The target was citrate lyase holo-[acyl-carrier protein] synthase from a Candidatus Gerdarchaeota archaeon.

Target sequence: MPTNNSAIRKQLLKAREILWQEKLELSKKSNKVIASLQLNVPGWPKTTQRIERVKDTVITSFYNFLVQKGIESTYTFFSNNVFGTVPFFLFDSPADKIKQLAIEFEENYPIGRFIDIDILNKKQEFVEREKKRQCFFCGRLAIDCMREKRHSIEDLRRYFDEKLSDFLAAQPFNSMSFHLLE

Starting minibinder sequence: MITREKLEKAYEELKEALKTNPEAVAMVVYIINKIANRPEFADELEKLKELLREAVKRNPQYEKNSRGALQ

The predicted pose of the binder on its target:
Amino acid sequence: MPTNNSAIRKQLLKAREILWQEKLELSKKSNKVIASLQLNVPGWPKTTQRIERVKDTVITSFYNFLVQKGIESTYTFFSNNVFGTVPFFLFDSPADKIKQLAIEFEENYPIGRFIDIDILNKKQEFVEREKKRQCFFCGRLAIDCMREKRHSIEDLRRYFDEKLSDFLAAQPFNSMSFHLLE
Amino acid sequence: MITREKLEKAYEELKEALKTNPEAVAMVVYIINKIANRPEFADELEKLKELLREAVKRNPQYEKNSRGALQ
């Protein structure tokens, strides 16, 4: 097991760089504000069948939320061998407005504590949160929990998996048609 | 894995769901956007786009939820 963590870290860093380049290229080509939506998955692997099923539901929920708010958007997918399905939403609306709406969605959605919606503006700059993200396990600042290693990866992953399973069990309609595509 | 058979089954289920359930619109948009870059599914893509257009004609309230579909 001594080199397994090093190989995983290398794959993760490479996958993040590839994803960043795809986002940057889409931003430049479209001249639109870009939102990317991911789950904050502790540990490895970063994608599973359960995680992809949850993402299917979250993506359609976020799309419907935007429609309800009167925000026009389209979206496309990037397939990543580490992170799985990565949706990019495109907007003509101002980046600050999209960031405010993304935070509202995260704060009010049942599993929103695990959801991270990043906004890239038309200048290819990351839109910062005013309030820093909290750890989904204990409620302290997420950056402090990671820096201090306050929770084992195993504990974080077990909690994460349990909450995703609970979420799927509560979703009667969205699970039927999407399963046919997986 | 996305297959032609799964897309055909999803089409039939969504055609029925669109008669009564506005949430089905977002699902059609999702599938359209999922296969938009897959040339092996070009026929299925066109069928789903046509399904969406006909659903909007029948129920104009669906139009704003349909706007997220890639060409």

All structures and effects described here were computed, by comparing predicted complexes, and none was measured.

## Mutant 1: M27V

M27V, in the binder's second helix, was predicted to strengthen binding. Methionine had packed against target F173 and F178, and valine reached the same aromatic rings. A short, branched side chain may have filled this space with less flexibility to lose, although the contacts alone did not explain the gain. This mutant became the reference.

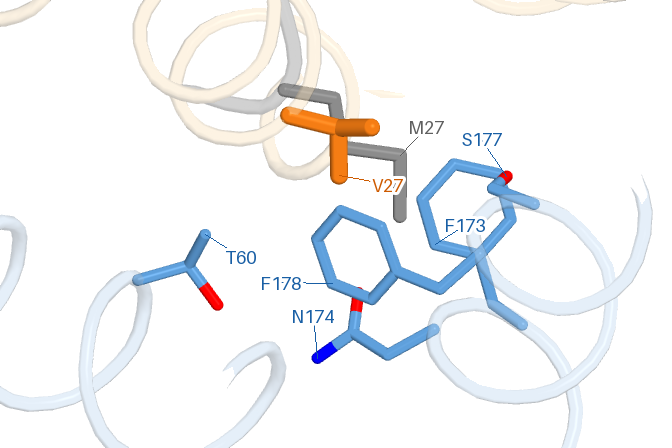
M27V beside target T60, F173, S177 and F178, with the old side chain in gray, the new one in orange and target residues in blue. Each close-up shows one of several predicted models, with close polar atoms joined by dashes; the discussion ignores those that don't recur across predictions.

## Mutant 2: Y30K

Predicted affinity fell sharply with Y30K, also in the second helix. The tyrosine had lain against target D56, I59, T60, Y75, F77 and F178, with hydrogen bonds to D56 and, through its backbone, to Y75. With lysine, the binder could not be placed reliably on the target. Burying a charge in this largely nonpolar pocket was probably too costly, even with D56 nearby.

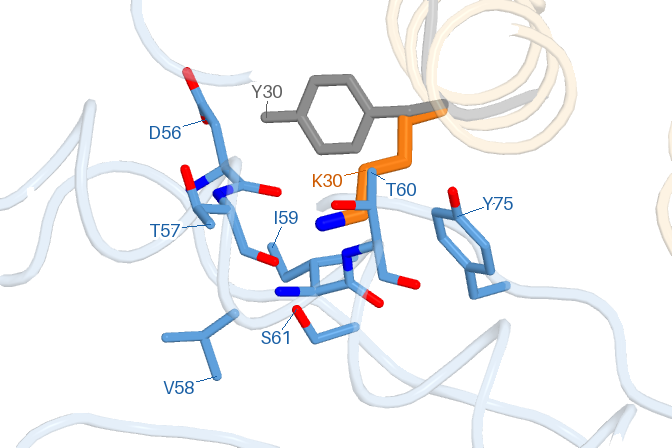
Y30K laid onto the reference pose, near target D56, I59, T60 and Y75.

## Mutant 3: L48F

L48F, in the third helix, gave a predicted gain. Neither side chain touched the target consistently, so the effect was presumably indirect, perhaps through altered packing of the binder's helices. Binder E23 gained packing and a backbone hydrogen bond with target N64, and binder A26 met T60. In exchange, Y30 lost its packing on target Y75, and hydrogen bonds from binder N65 to N64 and binder G68 to Y63 disappeared. The new reference carried both M27V and L48F.

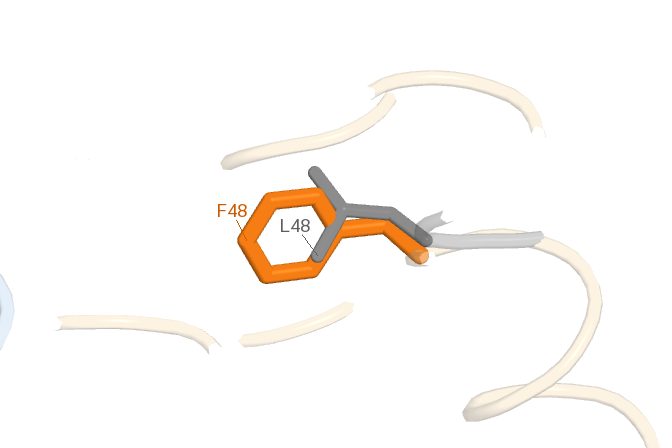
L48F, with no target residue close enough to be drawn.

## Mutant 4: Y62A

The modelled interaction became much weaker with Y62A, in the fourth helix. Tyrosine had packed against target Y63 and V67 and hydrogen-bonded to N64, whereas alanine made no lasting contact. Binder N65 also lost its hydrogen bonds to target S73 and the I71 backbone, suggesting that the ring had helped to seat this part of the helix.

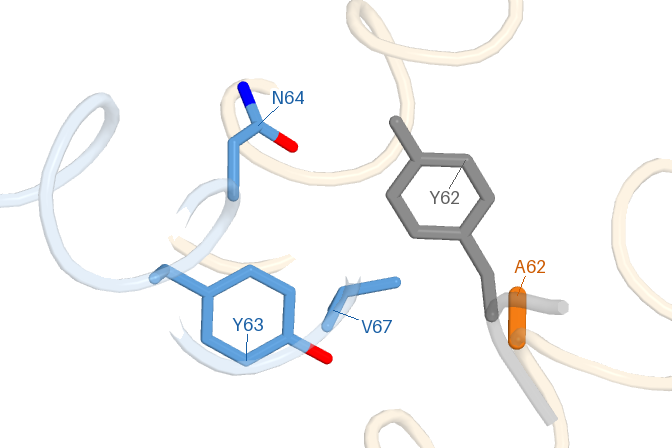
Y62A beside target Y63, N64 and V67.

## Mutant 5: Y30L

Y30L left predicted affinity essentially unchanged, and the reference kept its tyrosine. Leucine occupied the same pocket, added packing on target Y75 and retained the backbone hydrogen bond, but could not hydrogen-bond to D56. Binder K34 meanwhile traded its hydrogen bond to target T85 for a salt bridge with D56. Set against the lysine result, this suggested that nonpolar bulk mattered more here than the ring or its hydroxyl.

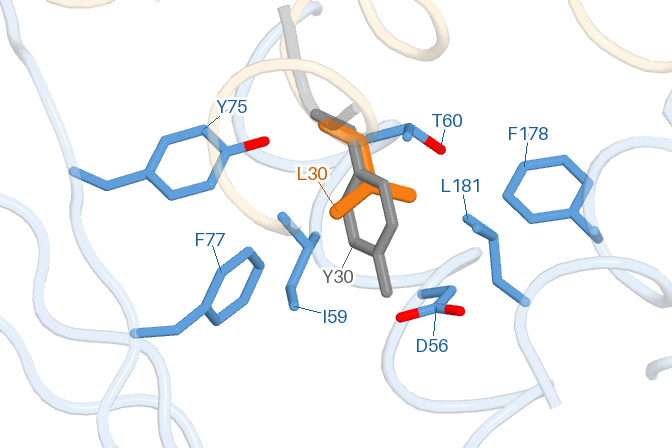
Y30L among target D56, I59, T60, Y75, F77 and F178.

## Mutant 6: S66L

A large predicted loss followed S66L, in the fourth helix. Serine had only grazed target Y63, and leucine packed against it. However, binder A26 lost its own contact with Y63, and the hydrogen bonds from Y30 to target Y75 and from K34 to T85 were broken. The larger side chain may have wedged the second helix out of position.

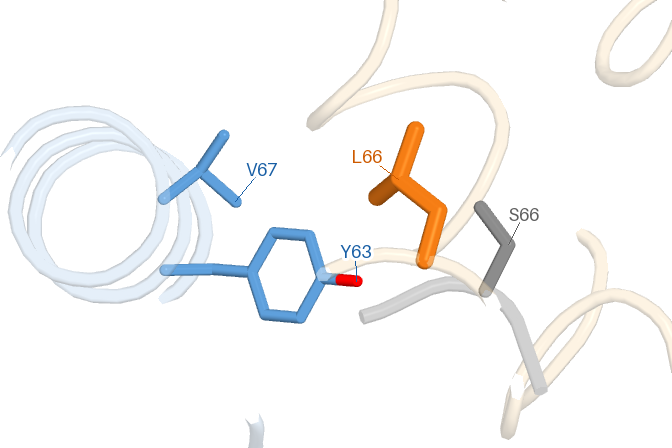
S66L next to target Y63 and V67.

## Mutant 7: I2V

I2V, in the N-terminal loop, made no appreciable difference to predicted binding and was not retained. Both side chains rested on target L181, so the extra carbon of isoleucine appeared dispensable for this hydrophobic contact.

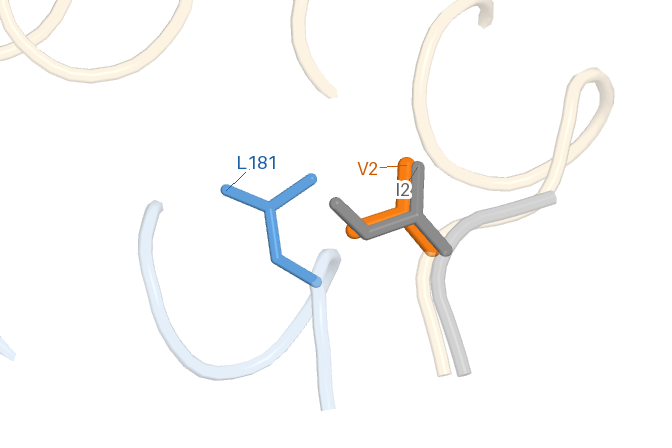
I2V against target L181.

## Mutant 8: N65H

N65H, in the fourth helix, was predicted to weaken binding. Asparagine had packed on target Y63 and V67 and formed hydrogen bonds with Y63, S73 and the I71 backbone. Histidine kept most of this and added packing on I71, but the S73 bond was lost, as was the salt bridge between binder R67 and target E72. The compact amide seemed to suit this polar network better than a ring.

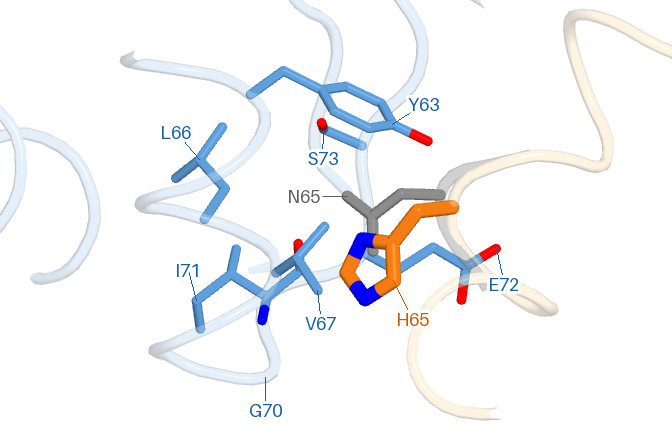
N65H among target Y63, V67, I71, E72 and S73.

## Mutant 9: K64A

The modelled interaction was about as strong with K64A, in the fourth helix, and the reference stood. Alanine still touched target E72 but lacked the lysine's hydrogen bond to the G70 backbone. That bond probably contributed little, as is common when a flexible side chain can bond to water instead.

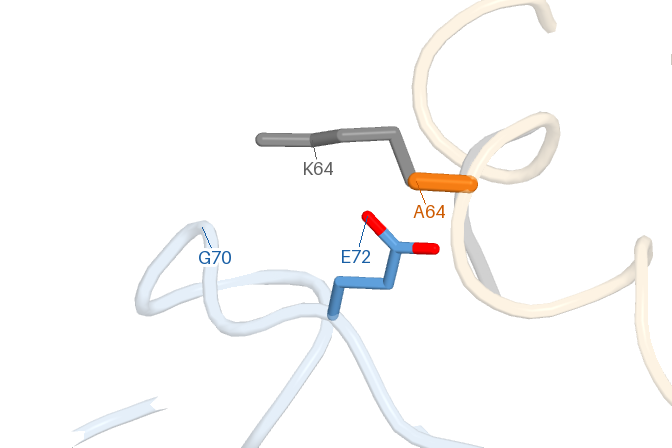
K64A beside target G70 and E72.

## Mutant 10: Y62W

Predicted affinity fell with Y62W, though less than with alanine. Tryptophan held none of the tyrosine's contacts with target Y63, N64 and V67. Elsewhere, binder E23 left N64 for F173, K9 lost target L180, and G68 regained its bond to Y63. Since both a smaller and a larger residue fared worse, the site appeared to depend on the particular shape of tyrosine, and possibly its hydroxyl.

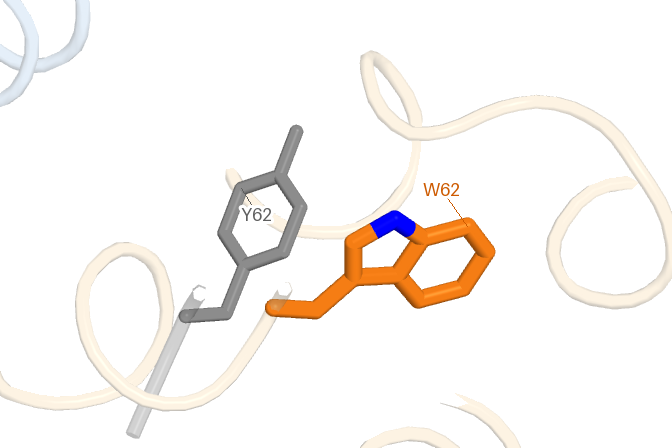
Y62W with the old binder laid onto the new pose and no target residue near enough to be drawn.

## Mutant 11: V27T

V27T was neutral for predicted binding, so valine stayed. In the reference it packed on target F178, whereas threonine lay against M176. The two residues have nearly the same shape, which suggested that a small, branched side chain mattered more here than a strictly nonpolar one.

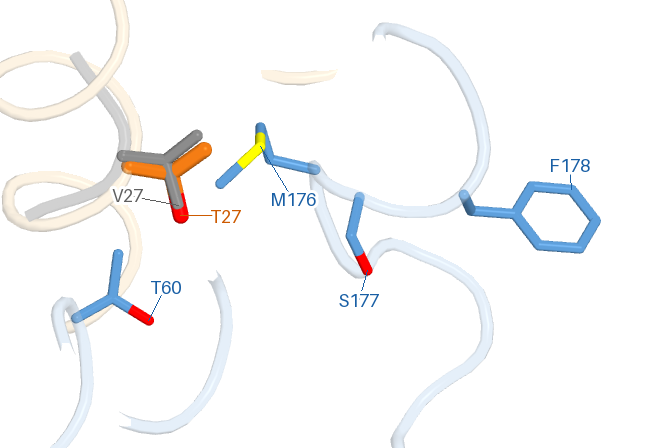
V27T near target T60, M176, S177 and F178.

## Mutant 12: L14F

L14F, in the first helix, produced a predicted loss. Phenylalanine packed on target S177, which leucine had scarcely reached, and new hydrogen bonds joined binder N37, N65 and G68 to target T76, N64 and Y63, respectively. Yet the contacts that had come with L48F, E23 with N64 and A26 with T60, were gone. The ring may have shifted the binder into a less favorable position.

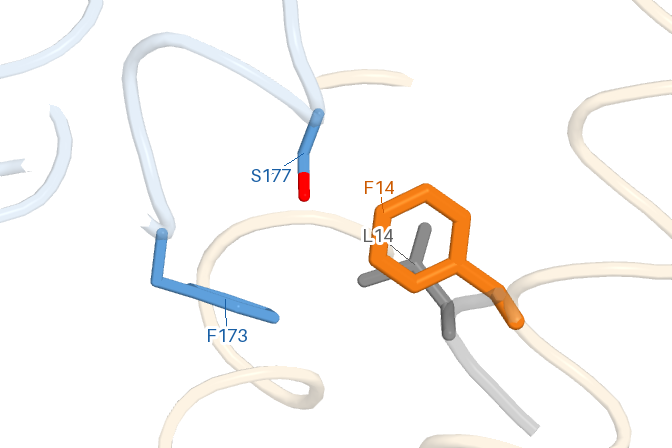
L14F near target F173 and S177.

## Mutant 13: E13M

With E13M, also in the first helix, predicted affinity held steady, and the mutation was not kept. Glutamate's hydrogen bond to target S177 gave way to methionine packing on S177 and L180. Polar and nonpolar contacts thus seemed roughly interchangeable at this position.

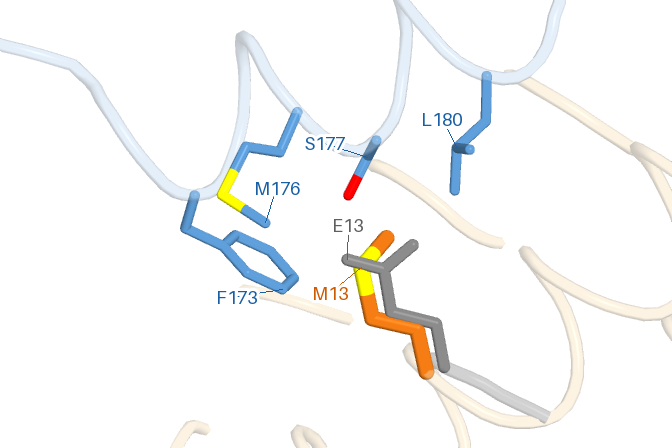
E13M alongside target F173, M176, S177 and L180.

## Mutant 14: M1H

M1H, at the N-terminus, weakened the modelled interaction. Both residues only brushed target L181 and E182, so local contacts offered no explanation. Farther away, binder E23 moved from target N64 to F173 and A26 lost Y63, while binder N65 and G68 recovered hydrogen bonds to N64 and Y63.

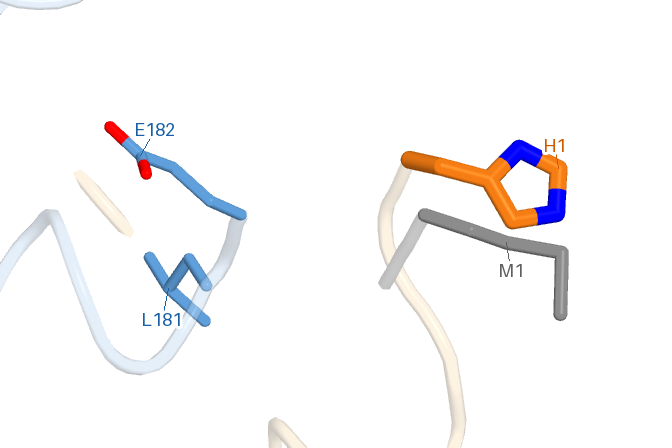
M1H near target L181 and E182.

## Mutant 15: L7F

L7F, in the first helix, was predicted to weaken binding greatly. Phenylalanine packed on target L181 as leucine had, but binder E23 again lost N64 and N33 lost target F77. The Y30, N65 and G68 contacts given up with L48F returned, evidently without compensating. The ring may have been too bulky to fit without disturbing the helices.

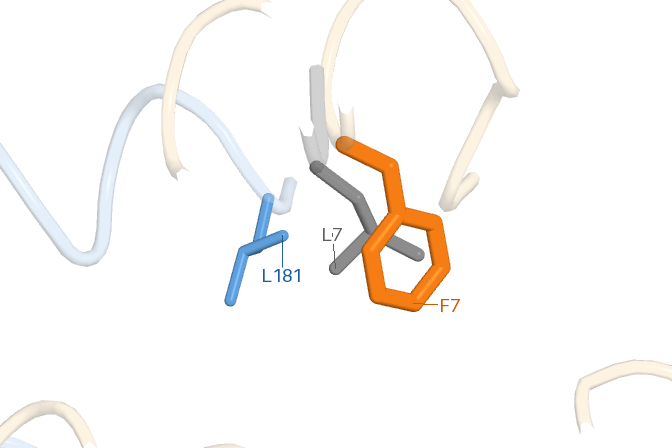
L7F against target L181.

## Mutant 16: S66R

S66R caused a steep fall in predicted affinity. Arginine, like serine, made only glancing contact with target Y63. Neighboring binder N65, however, lost its hydrogen bonds to Y63, I71 and the S73 side chain, gaining one to the S73 backbone instead. As leucine had also fared badly, position 66 probably lacked room for a large residue, charged or not.

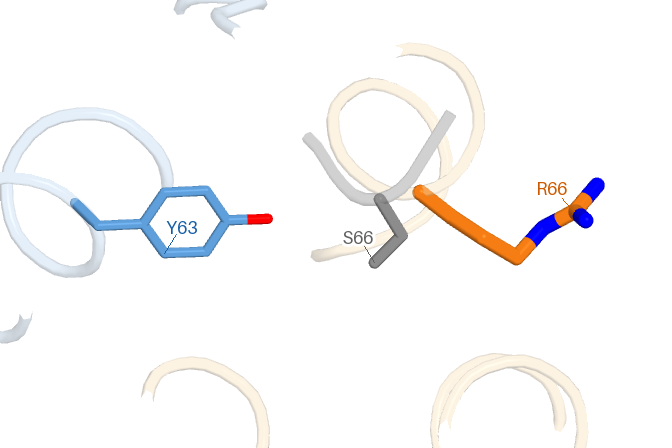
S66R next to target Y63.

## Requirements of the target

The best design carried M27V and L48F and was predicted to bind far more strongly than the starting minibinder, with a confidently modelled interface.

Final sequence: MITREKLEKAYEELKEALKTNPEAVAVVVYIINKIANRPEFADELEKFKELLREAVKRNPQYEKNSRGALQ

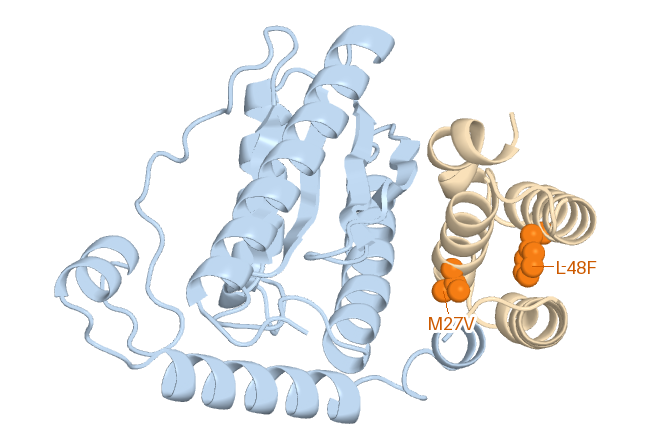
The final complex, with the target in pale blue, the binder in pale orange and the mutated side chains as orange spheres.

The predictions favored a large, uncharged side chain at binder position 30, either tyrosine or leucine, in the pocket lined by target I59, T60, F77 and F178. Around target Y63 and V67 they favored tyrosine at binder position 62, asparagine at 65 for its hydrogen bonds, and a small serine at 66. Valine or threonine suited position 27, and aliphatic residues at 2 and 7 covered target L181. Away from the interface, phenylalanine was preferred at 48, and the accompanying contact between binder E23 and target N64 was missing from several mutants with weaker predicted binding. Positions 13 and 64 tolerated the replacements tried.

The predictions argued against lysine at 30, alanine or tryptophan at 62, bulk at 66, phenylalanine at 7 or 14, and histidine at 1 or 65. Extra packing at the mutated site was not favored when it came at the expense of contacts elsewhere.